Side-chain changes in a minibinder against a Streptomyces abortive infection protein-like domain

The target, an abortive infection protein-like C-terminal domain-containing protein from Streptomyces, had this sequence: MDETLHATYDKAVDAGASKAETAVDHLRAAFSEAYGIKPDPSAAYSRAVKAVEAVANPLFLPNAPEPTLGKVRDHLDQGRHKYEMVISDKTGAPADIDAVVARISLLWHGQRDRHEGGSTSAPVTQEVAETAVDTAAILVHWISSGSIRKK

The starting design, a minibinder of 93 residues, was: GEEELREFRRSVRKRLRGFQLVAAVFVVTLKGVTGKKSKKKIVAELKEFIKELKEFIKRVKKENDKGDEVVEELLEDLKELLEDLEDLVEKSE

A model of the two together, with the target as the first chain:
């Protein structure tokens, strides 16, 4: 029985939602960098990742000293069985978090490539930045609204 | 030509989706906020977002000088979103 772990997670979801002002600041900045008068696609991408980290890091990695979206991805990927979505799958059961892990992986891959560099690293295009901002908005929304539950 | 109009429609539609997604985050965030300081900061960010939306609407109206029907429908959606966000500011202040 893990009722205590569920209660701790629920409190973390509530606390994360109330501390989402940092995520909102990053997300609005990311939006402006992608769609503003002087776009900066790299900055937009970086801010989009930071927006997701702002809500995801404290929720999923509350005790990590140096949390990153990559560590969130690893945690969720290894612990898929511990989580579910509020929305139902085709069988009527709560859906798994595959869509969450996939979107986080997508964002982190692009951030890691830029961070680590290399001759094959491509610059962030406008289309990539727009996709990153949209993806981040969806993730911030899901995380902030309690759409991801711990079993 | 037709290709340029297709690109214009697509661009406006893509931006509307972006505005809608970020607006949904503001709605959820303001519903969950419990501190007056945090609420003020989120409302300030929302006001900046509204300024961006207003500027985009103005730009689309100027570029749609021929009155393309698809773009006019997208403008209506943008204006409805703007009204909703302005109401959210009013209720949150």
């Amino acid at each position: 029985m893990d009722e205590t772990l569920h209660a701790t997670y629920d409190k973390a979801v509530d606390a994360g939602a109330s501390k989402a002002e940092t995520a909102v600041d990053h997300l609005r900045a990311a939006f402006s960098e992608a769609y503003g008068i002087k776009p900066d696609p790299s900055a937009a991408y970086s801010r989009a990742v930071k927006a997701v980290e702002a809500v995801a890091n404290p929720l999923f990695l509350p005790n990590a000293p140096e949390p990153t979206l990559g560590k969130v991805r690893d945690h969720l990927d290894q612990g898929r069985h511990k989580y579910e979505m509020v929305i139902s799958d085709k069988t009527g059961a709560p859906a798994d978090i595959d869509a969450v892990v996939a979107r986080i992986s997508l964002l982190w891959h692009g951030q890691r490539d830029r961070h680590e560099g290399g001759s094959t690293s491509a610059p962030v295009t406008q289309e990539v930045a727009e996709t990153a901002v949209d993806t981040a908005a969806i993730l911030v929304h899901w995380i902030s609204s309690g759409s991801i539950r711990k079993k | 030509g037709e290709e340029e109009l297709r690109e214009f429609r697509r661009s406006v539609r893509k931006r509307l989706r972006g505005f809608q997604l970020v607006a949904a985050v503001f709605v959820v965030t303001l519903k969950g906020v419990t501190g007056k300081k945090s609420k003020k900061k989120i409302v300030a960010e929302l006001k900046e977002f509204i300024k961006e939306l207003k500027e985009f609407i103005k730009r689309v109206k100027k570029e749609n000088d021929k009155g393309d029907e698809v773009v006019e429908e997208l403008l209506e959606d943008l204006k409805e979103l703007l009204e909703d966000l302005e109401d959210l500011v009013e209720k949150s202040e």

The site was a largely helical surface of the target. One stretch, from Ala20 to Tyr35, offered the hydrophobic side chains of Val24, Leu27 and Phe31 alongside the charged Glu21, Asp25 and Arg28. Another ran from Glu130 to Ser145 and included Val140 and His141. The binder's first helix touched both stretches, while its second lay along the target's Glu21, Asp25, Arg28, Phe31 and Ser32.

All structures and binding effects described here were computed, and none was measured. Each mutant was built on the best design so far, the incumbent, and compared with it.

Ala24Leu, in the binder's first helix, lowered predicted affinity. The alanine had only grazed the target's His141, and with leucine the complex could not be modelled with confidence. A bulky side chain may have been hard to fit there, though no reliable structure showed it. The starting design remained the incumbent.

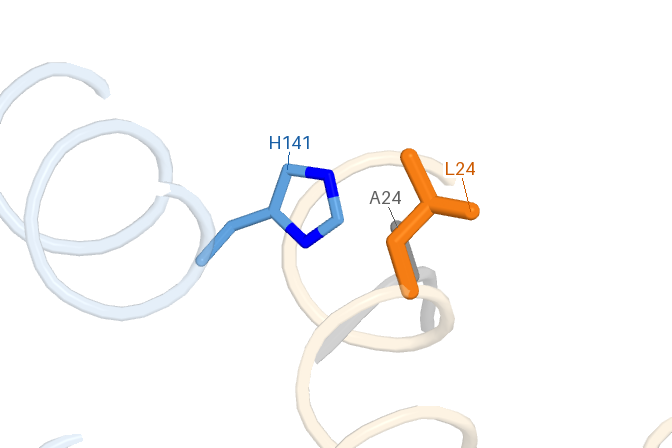
Ala24Leu beside the target's His141, with the old side chain in gray, the new one in orange and target residues in blue. Only one of the repeated predictions is pictured each time, with dashes for its possible hydrogen bonds; a bond that most other predictions lack is treated as absent in the text.

Arg15His, earlier in the same helix, made the modelled interaction stronger. Like the arginine, the histidine lay against the target's Tyr35 and hydrogen-bonded to its backbone. Elsewhere, binder Glu52 gained contact with target Phe31 but lost its salt bridge to target Arg28, and binder Lys14 stopped packing against target Glu130. A compact ring may have suited the tyrosine better than a long, flexible chain, but the contacts did not clearly explain the gain. His15 was carried forward.

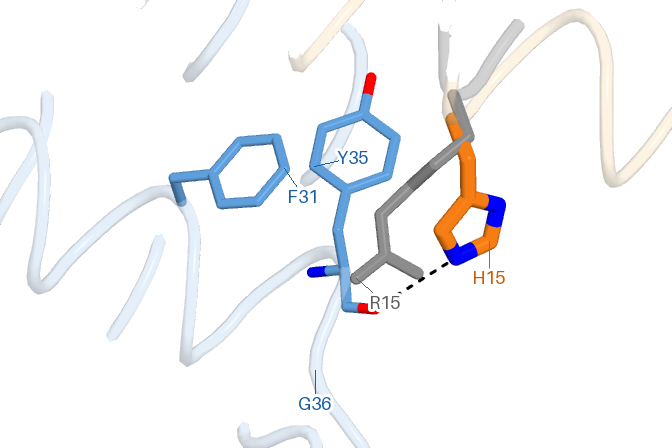
Arg15His with the target's Phe31, Tyr35 and Gly36.

Phe26Val, also in the first helix, was predicted to be highly damaging. The phenylalanine had rested on the target's Val24, and the valine mutant had no dependable binding pose. Valine is much shorter and, being branched close to the backbone, less comfortable in a helix, so either lost hydrophobic coverage or a less stable helix could have been responsible. Phe26 stayed.

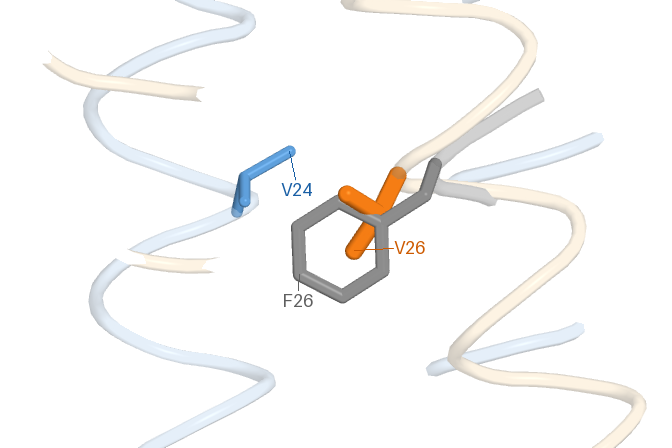
Phe26Val with the target's Val24.

With Glu52Asp, in the second helix, predicted affinity was lower. The glutamate had packed against the target's Phe31 and Ser32. Aspartate, with the same charge but one methylene fewer, gave up both and formed a salt bridge with the target's Arg28. The ion pair apparently did not repay the lost packing, and the mutation was dropped.

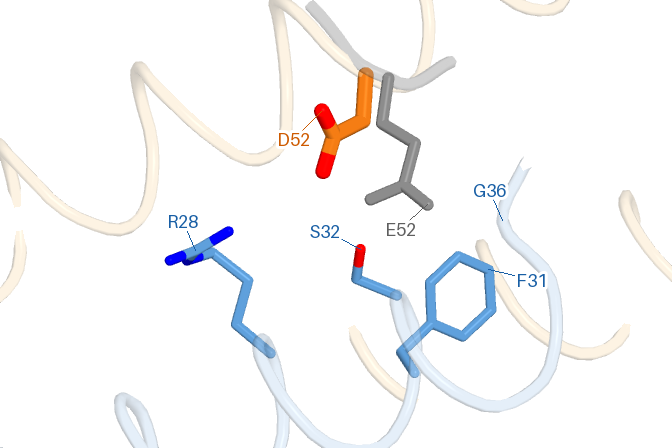
Glu52Asp with the target's Arg28, Phe31, Ser32 and Gly36.

Glu52Met was predicted to be tolerated, with little change either way. Methionine is uncharged but, like glutamate, long and unbranched near the backbone, and it kept the contacts with the target's Phe31 and Ser32. Together with the aspartate result, this suggested that reach mattered more than negative charge. The incumbent kept Glu52.

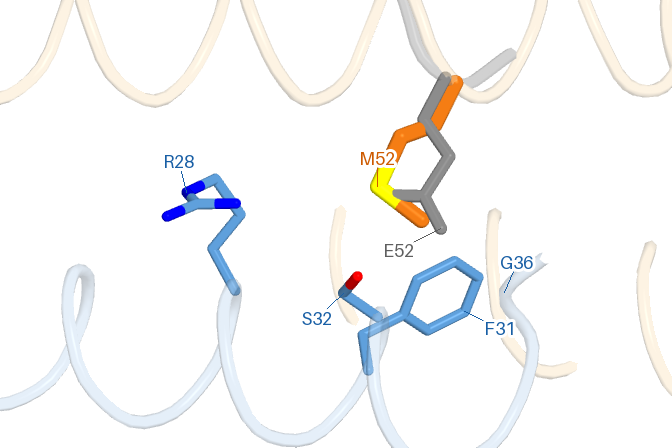
Glu52Met with the target's Arg28, Phe31, Ser32 and Gly36.

Gly18Ala, in the first helix, raised predicted affinity by a large margin. Glycine had made only glancing contact with the target's Phe31, Tyr35 and Asp134, whereas the alanine methyl group sat against both aromatic rings. Binder Arg59 also came into contact with Ile37, in a target loop. The methyl probably filled a small hydrophobic gap, and alanine's greater preference for helices may have steadied the binder as well. This mutant, with His15 and Ala18, became the incumbent.

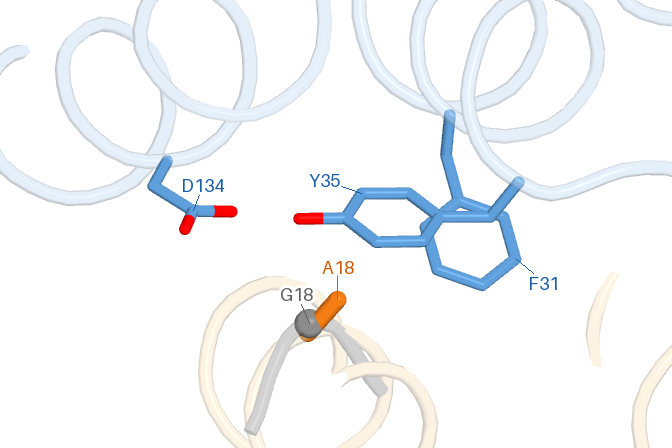
Gly18Ala with the target's Phe31, Tyr35 and Asp134.

Glu52His made the modelled interaction much weaker. In the new incumbent, the glutamate packed against the target's Phe31 and Ser32 and hydrogen-bonded to the serine. Histidine still touched Ser32 but lost the hydrogen bond and the Phe31 contact. Since methionine had been tolerated without such a bond, the likelier problem was shape: a rigid ring may not have been able to follow the path of a slender chain. It was not kept.

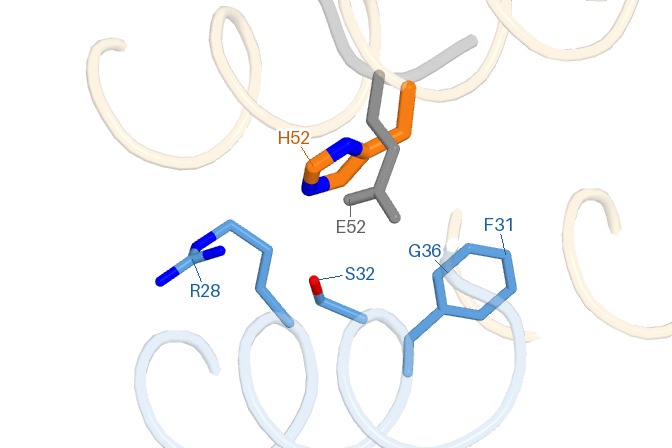
Glu52His with the target's Arg28, Phe31, Ser32 and Gly36.

Phe26Lys was expected to hurt binding severely. The aromatic contact with the target's Val24 gave way to a complex whose arrangement was uncertain. Lysine is long and sits well in helices, so length and helix preference alone seemed insufficient here. It lacks a broad hydrophobic face, and its charge may have been unwelcome near the target's Arg28. The phenylalanine was retained.

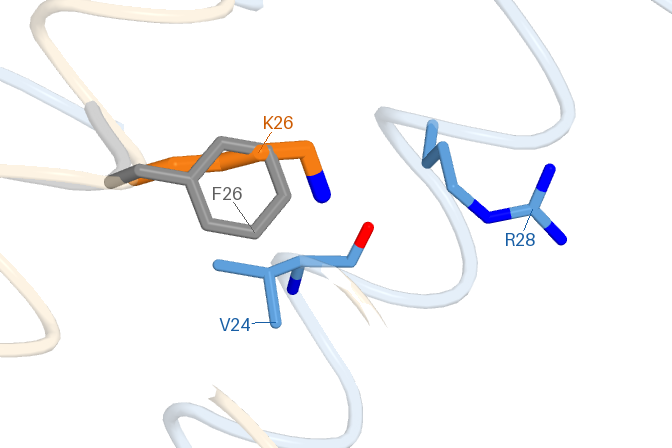
Phe26Lys, laid onto the earlier design's pose, with the target's Val24 and Arg28.

Val28Asn, toward the end of the first helix, left predicted affinity about the same. The valine had packed against the target's His141, Ser144 and Ser145. Asparagine kept the His141 and Ser145 contacts and hydrogen-bonded to both the side chain and backbone of Ser144, while binder Lys41 gained a salt bridge with target Glu21. These polar interactions may only have offset the cost of taking an amide out of water. Val28 remained in the binder.

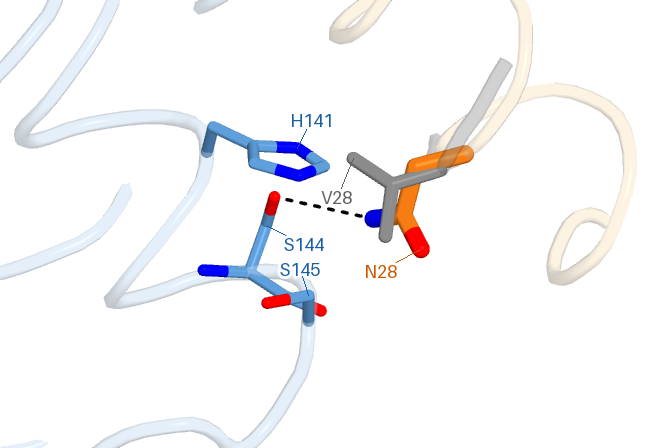
Val28Asn with the target's His141, Ser144 and Ser145.

Ala18Lys brought a steep fall in predicted affinity. Alanine had fitted against the target's Phe31 and Tyr35, but no trustworthy pose emerged with lysine. Although the target's acidic Glu130 and Asp134 were nearby, a space that suited a methyl group was probably too tight for a long, charged chain. Ala18 was kept.

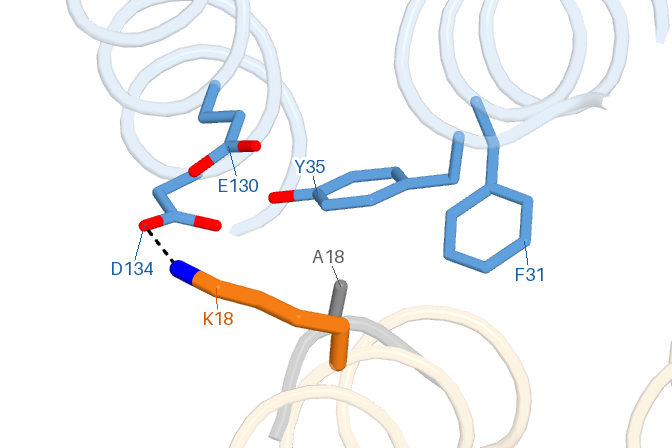
Ala18Lys with the target's Phe31, Tyr35, Glu130 and Asp134.

Ala24Pro was predicted to be advantageous. The proline ring packed against the target's His141, which alanine had scarcely reached. Other contacts shifted too: binder Lys14 and Leu21 picked up target Tyr35 and Ile138, respectively, while binder Val22 and Val25 lost target Phe31 and Ala137. Proline usually disturbs a helix, so a small change in the helix's path may have contributed. Its compact ring may also have added contact where leucine was too large. Pro24 joined His15 and Ala18 in the incumbent.

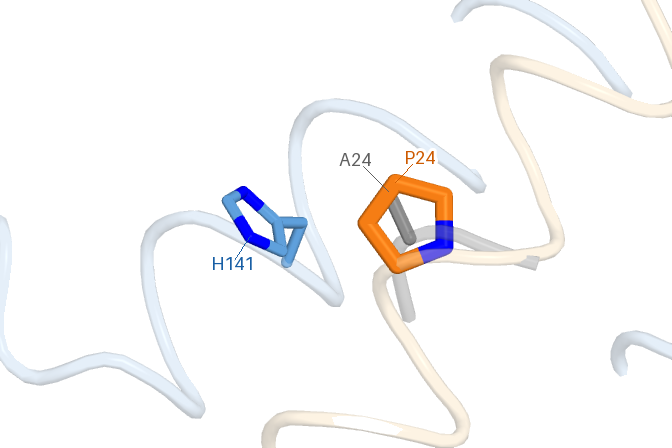
Ala24Pro with the target's His141.

Ser38Arg, near the start of the second helix, had no appreciable effect on the modelled interaction. The serine had hydrogen-bonded to the target's Glu21. Arginine packed against that glutamate, formed a salt bridge with it and hydrogen-bonded to the backbone of the target's Ser18. At the edge of the site, competition from water and the cost of ordering a flexible chain may have cancelled the benefit. The binder kept Ser38.

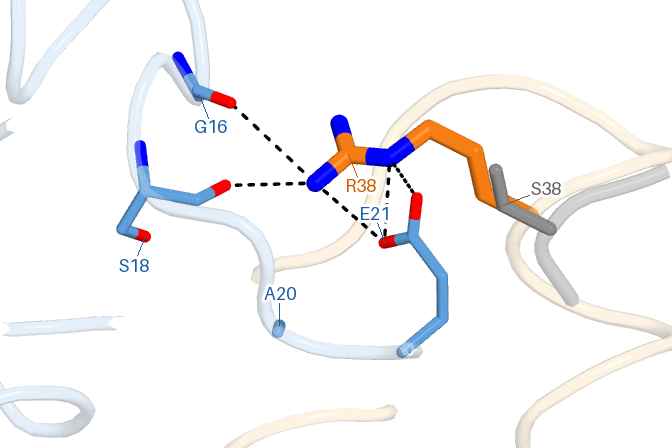
Ser38Arg with the target's Gly16, Ser18, Ala20 and Glu21.

For Phe26Leu, predicted affinity was far lower. Leucine still touched the target's Val24, and binder Val22 regained target Phe31, but binder Leu21 and Val28 lost target Ile138 and Ser145, respectively. Those shifts were modest for so large a penalty. Taken with valine and lysine, the result suggested that the size and flat shape of phenylalanine helped seat the first helix in a way that hydrophobicity alone could not. The incumbent was unchanged.

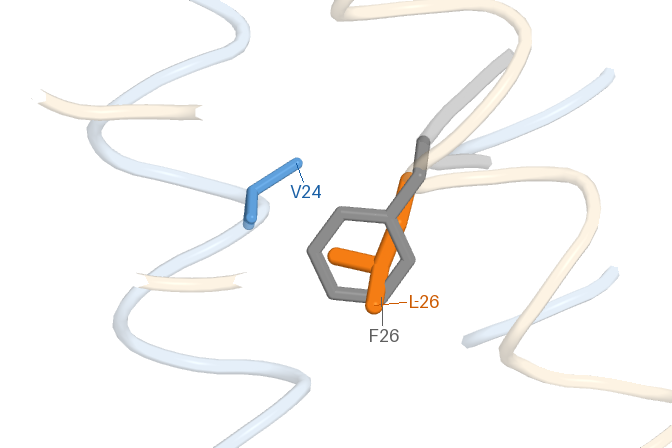
Phe26Leu with the target's Val24.

Glu45Asp, in the second helix, was predicted to be neutral. Both acids touched the target's Val24, Asp25 and Arg28, forming a salt bridge with the arginine while lying close to the like charge of the aspartate. Binder Phe49 lost its contact with target Arg28, at no evident cost. Shortening the chain seemed to preserve the balance of attraction and repulsion, and Glu45 stayed.

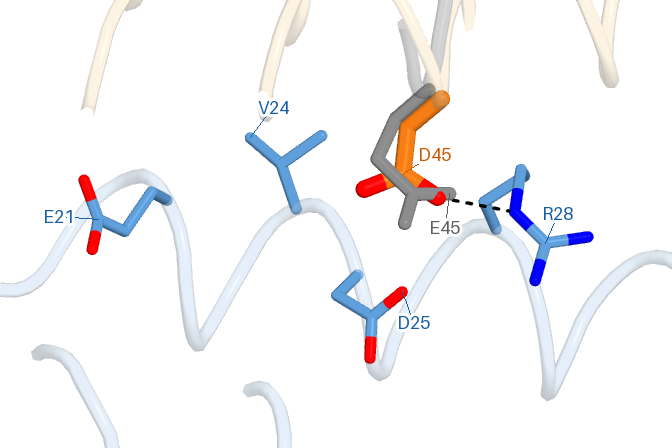
Glu45Asp with the target's Glu21, Val24, Asp25 and Arg28.

Glu48Asp, a turn further along, left the modelled interaction about as strong as before. Aspartate lay against the target's Arg28 just as glutamate had, so the extra methylene appeared to contribute little. The mutation was not adopted.

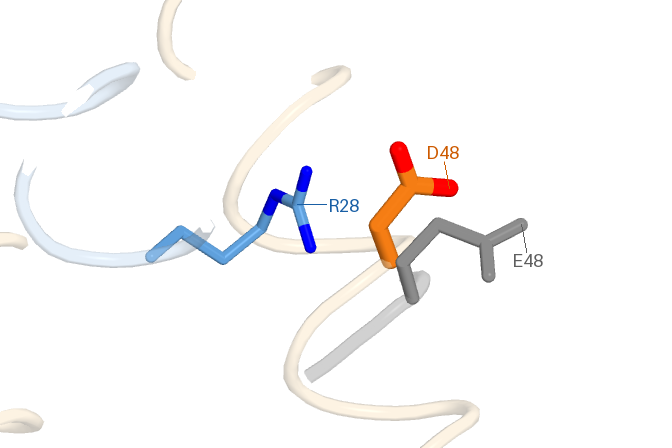
Glu48Asp with the target's Arg28.

The best design overall was Arg15His + Gly18Ala + Ala24Pro. It had a confidently modelled interface and much higher predicted affinity than the starting design, with Gly18Ala providing the largest step. Its sequence was: GEEELREFRRSVRKHLRAFQLVAPVFVVTLKGVTGKKSKKKIVAELKEFIKELKEFIKRVKKENDKGDEVVEELLEDLKELLEDLEDLVEKSE

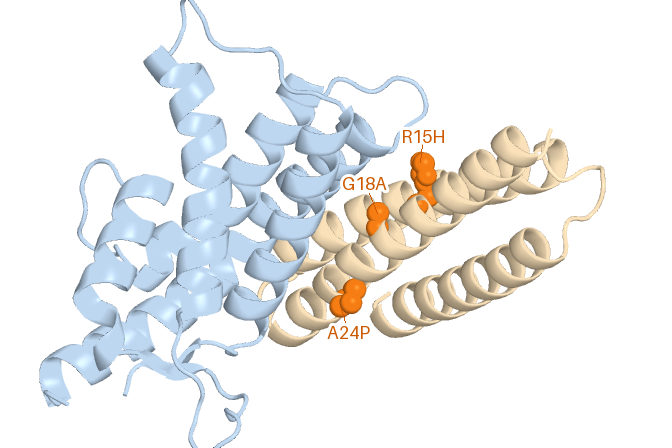
The whole final complex, with the target in pale blue, the binder in pale orange and the side chains that differ from the start as orange spheres.

The predictions favored a closely fitted first helix. On the binder, that meant histidine at 15 against target Tyr35, alanine at 18 against target Phe31 and Tyr35, proline at 24 against target His141, and phenylalanine at 26 over target Val24. Binder Phe19, Leu21, Val22, Val25 and Phe49 supplied further hydrophobic contacts but were never varied. In the second helix, position 52 was best served by a long, flexible side chain near target Ser32, either glutamate or methionine. Binder positions 28, 38, 45 and 48 each tolerated the one alternative tried, and the added hydrogen bonds and salt bridges at 28 and 38 brought no predicted gain. The choices the predictions disfavored were glycine or lysine at 18, leucine at 24, aspartate or histidine at 52, and every tested replacement of Phe26, even the hydrophobic ones.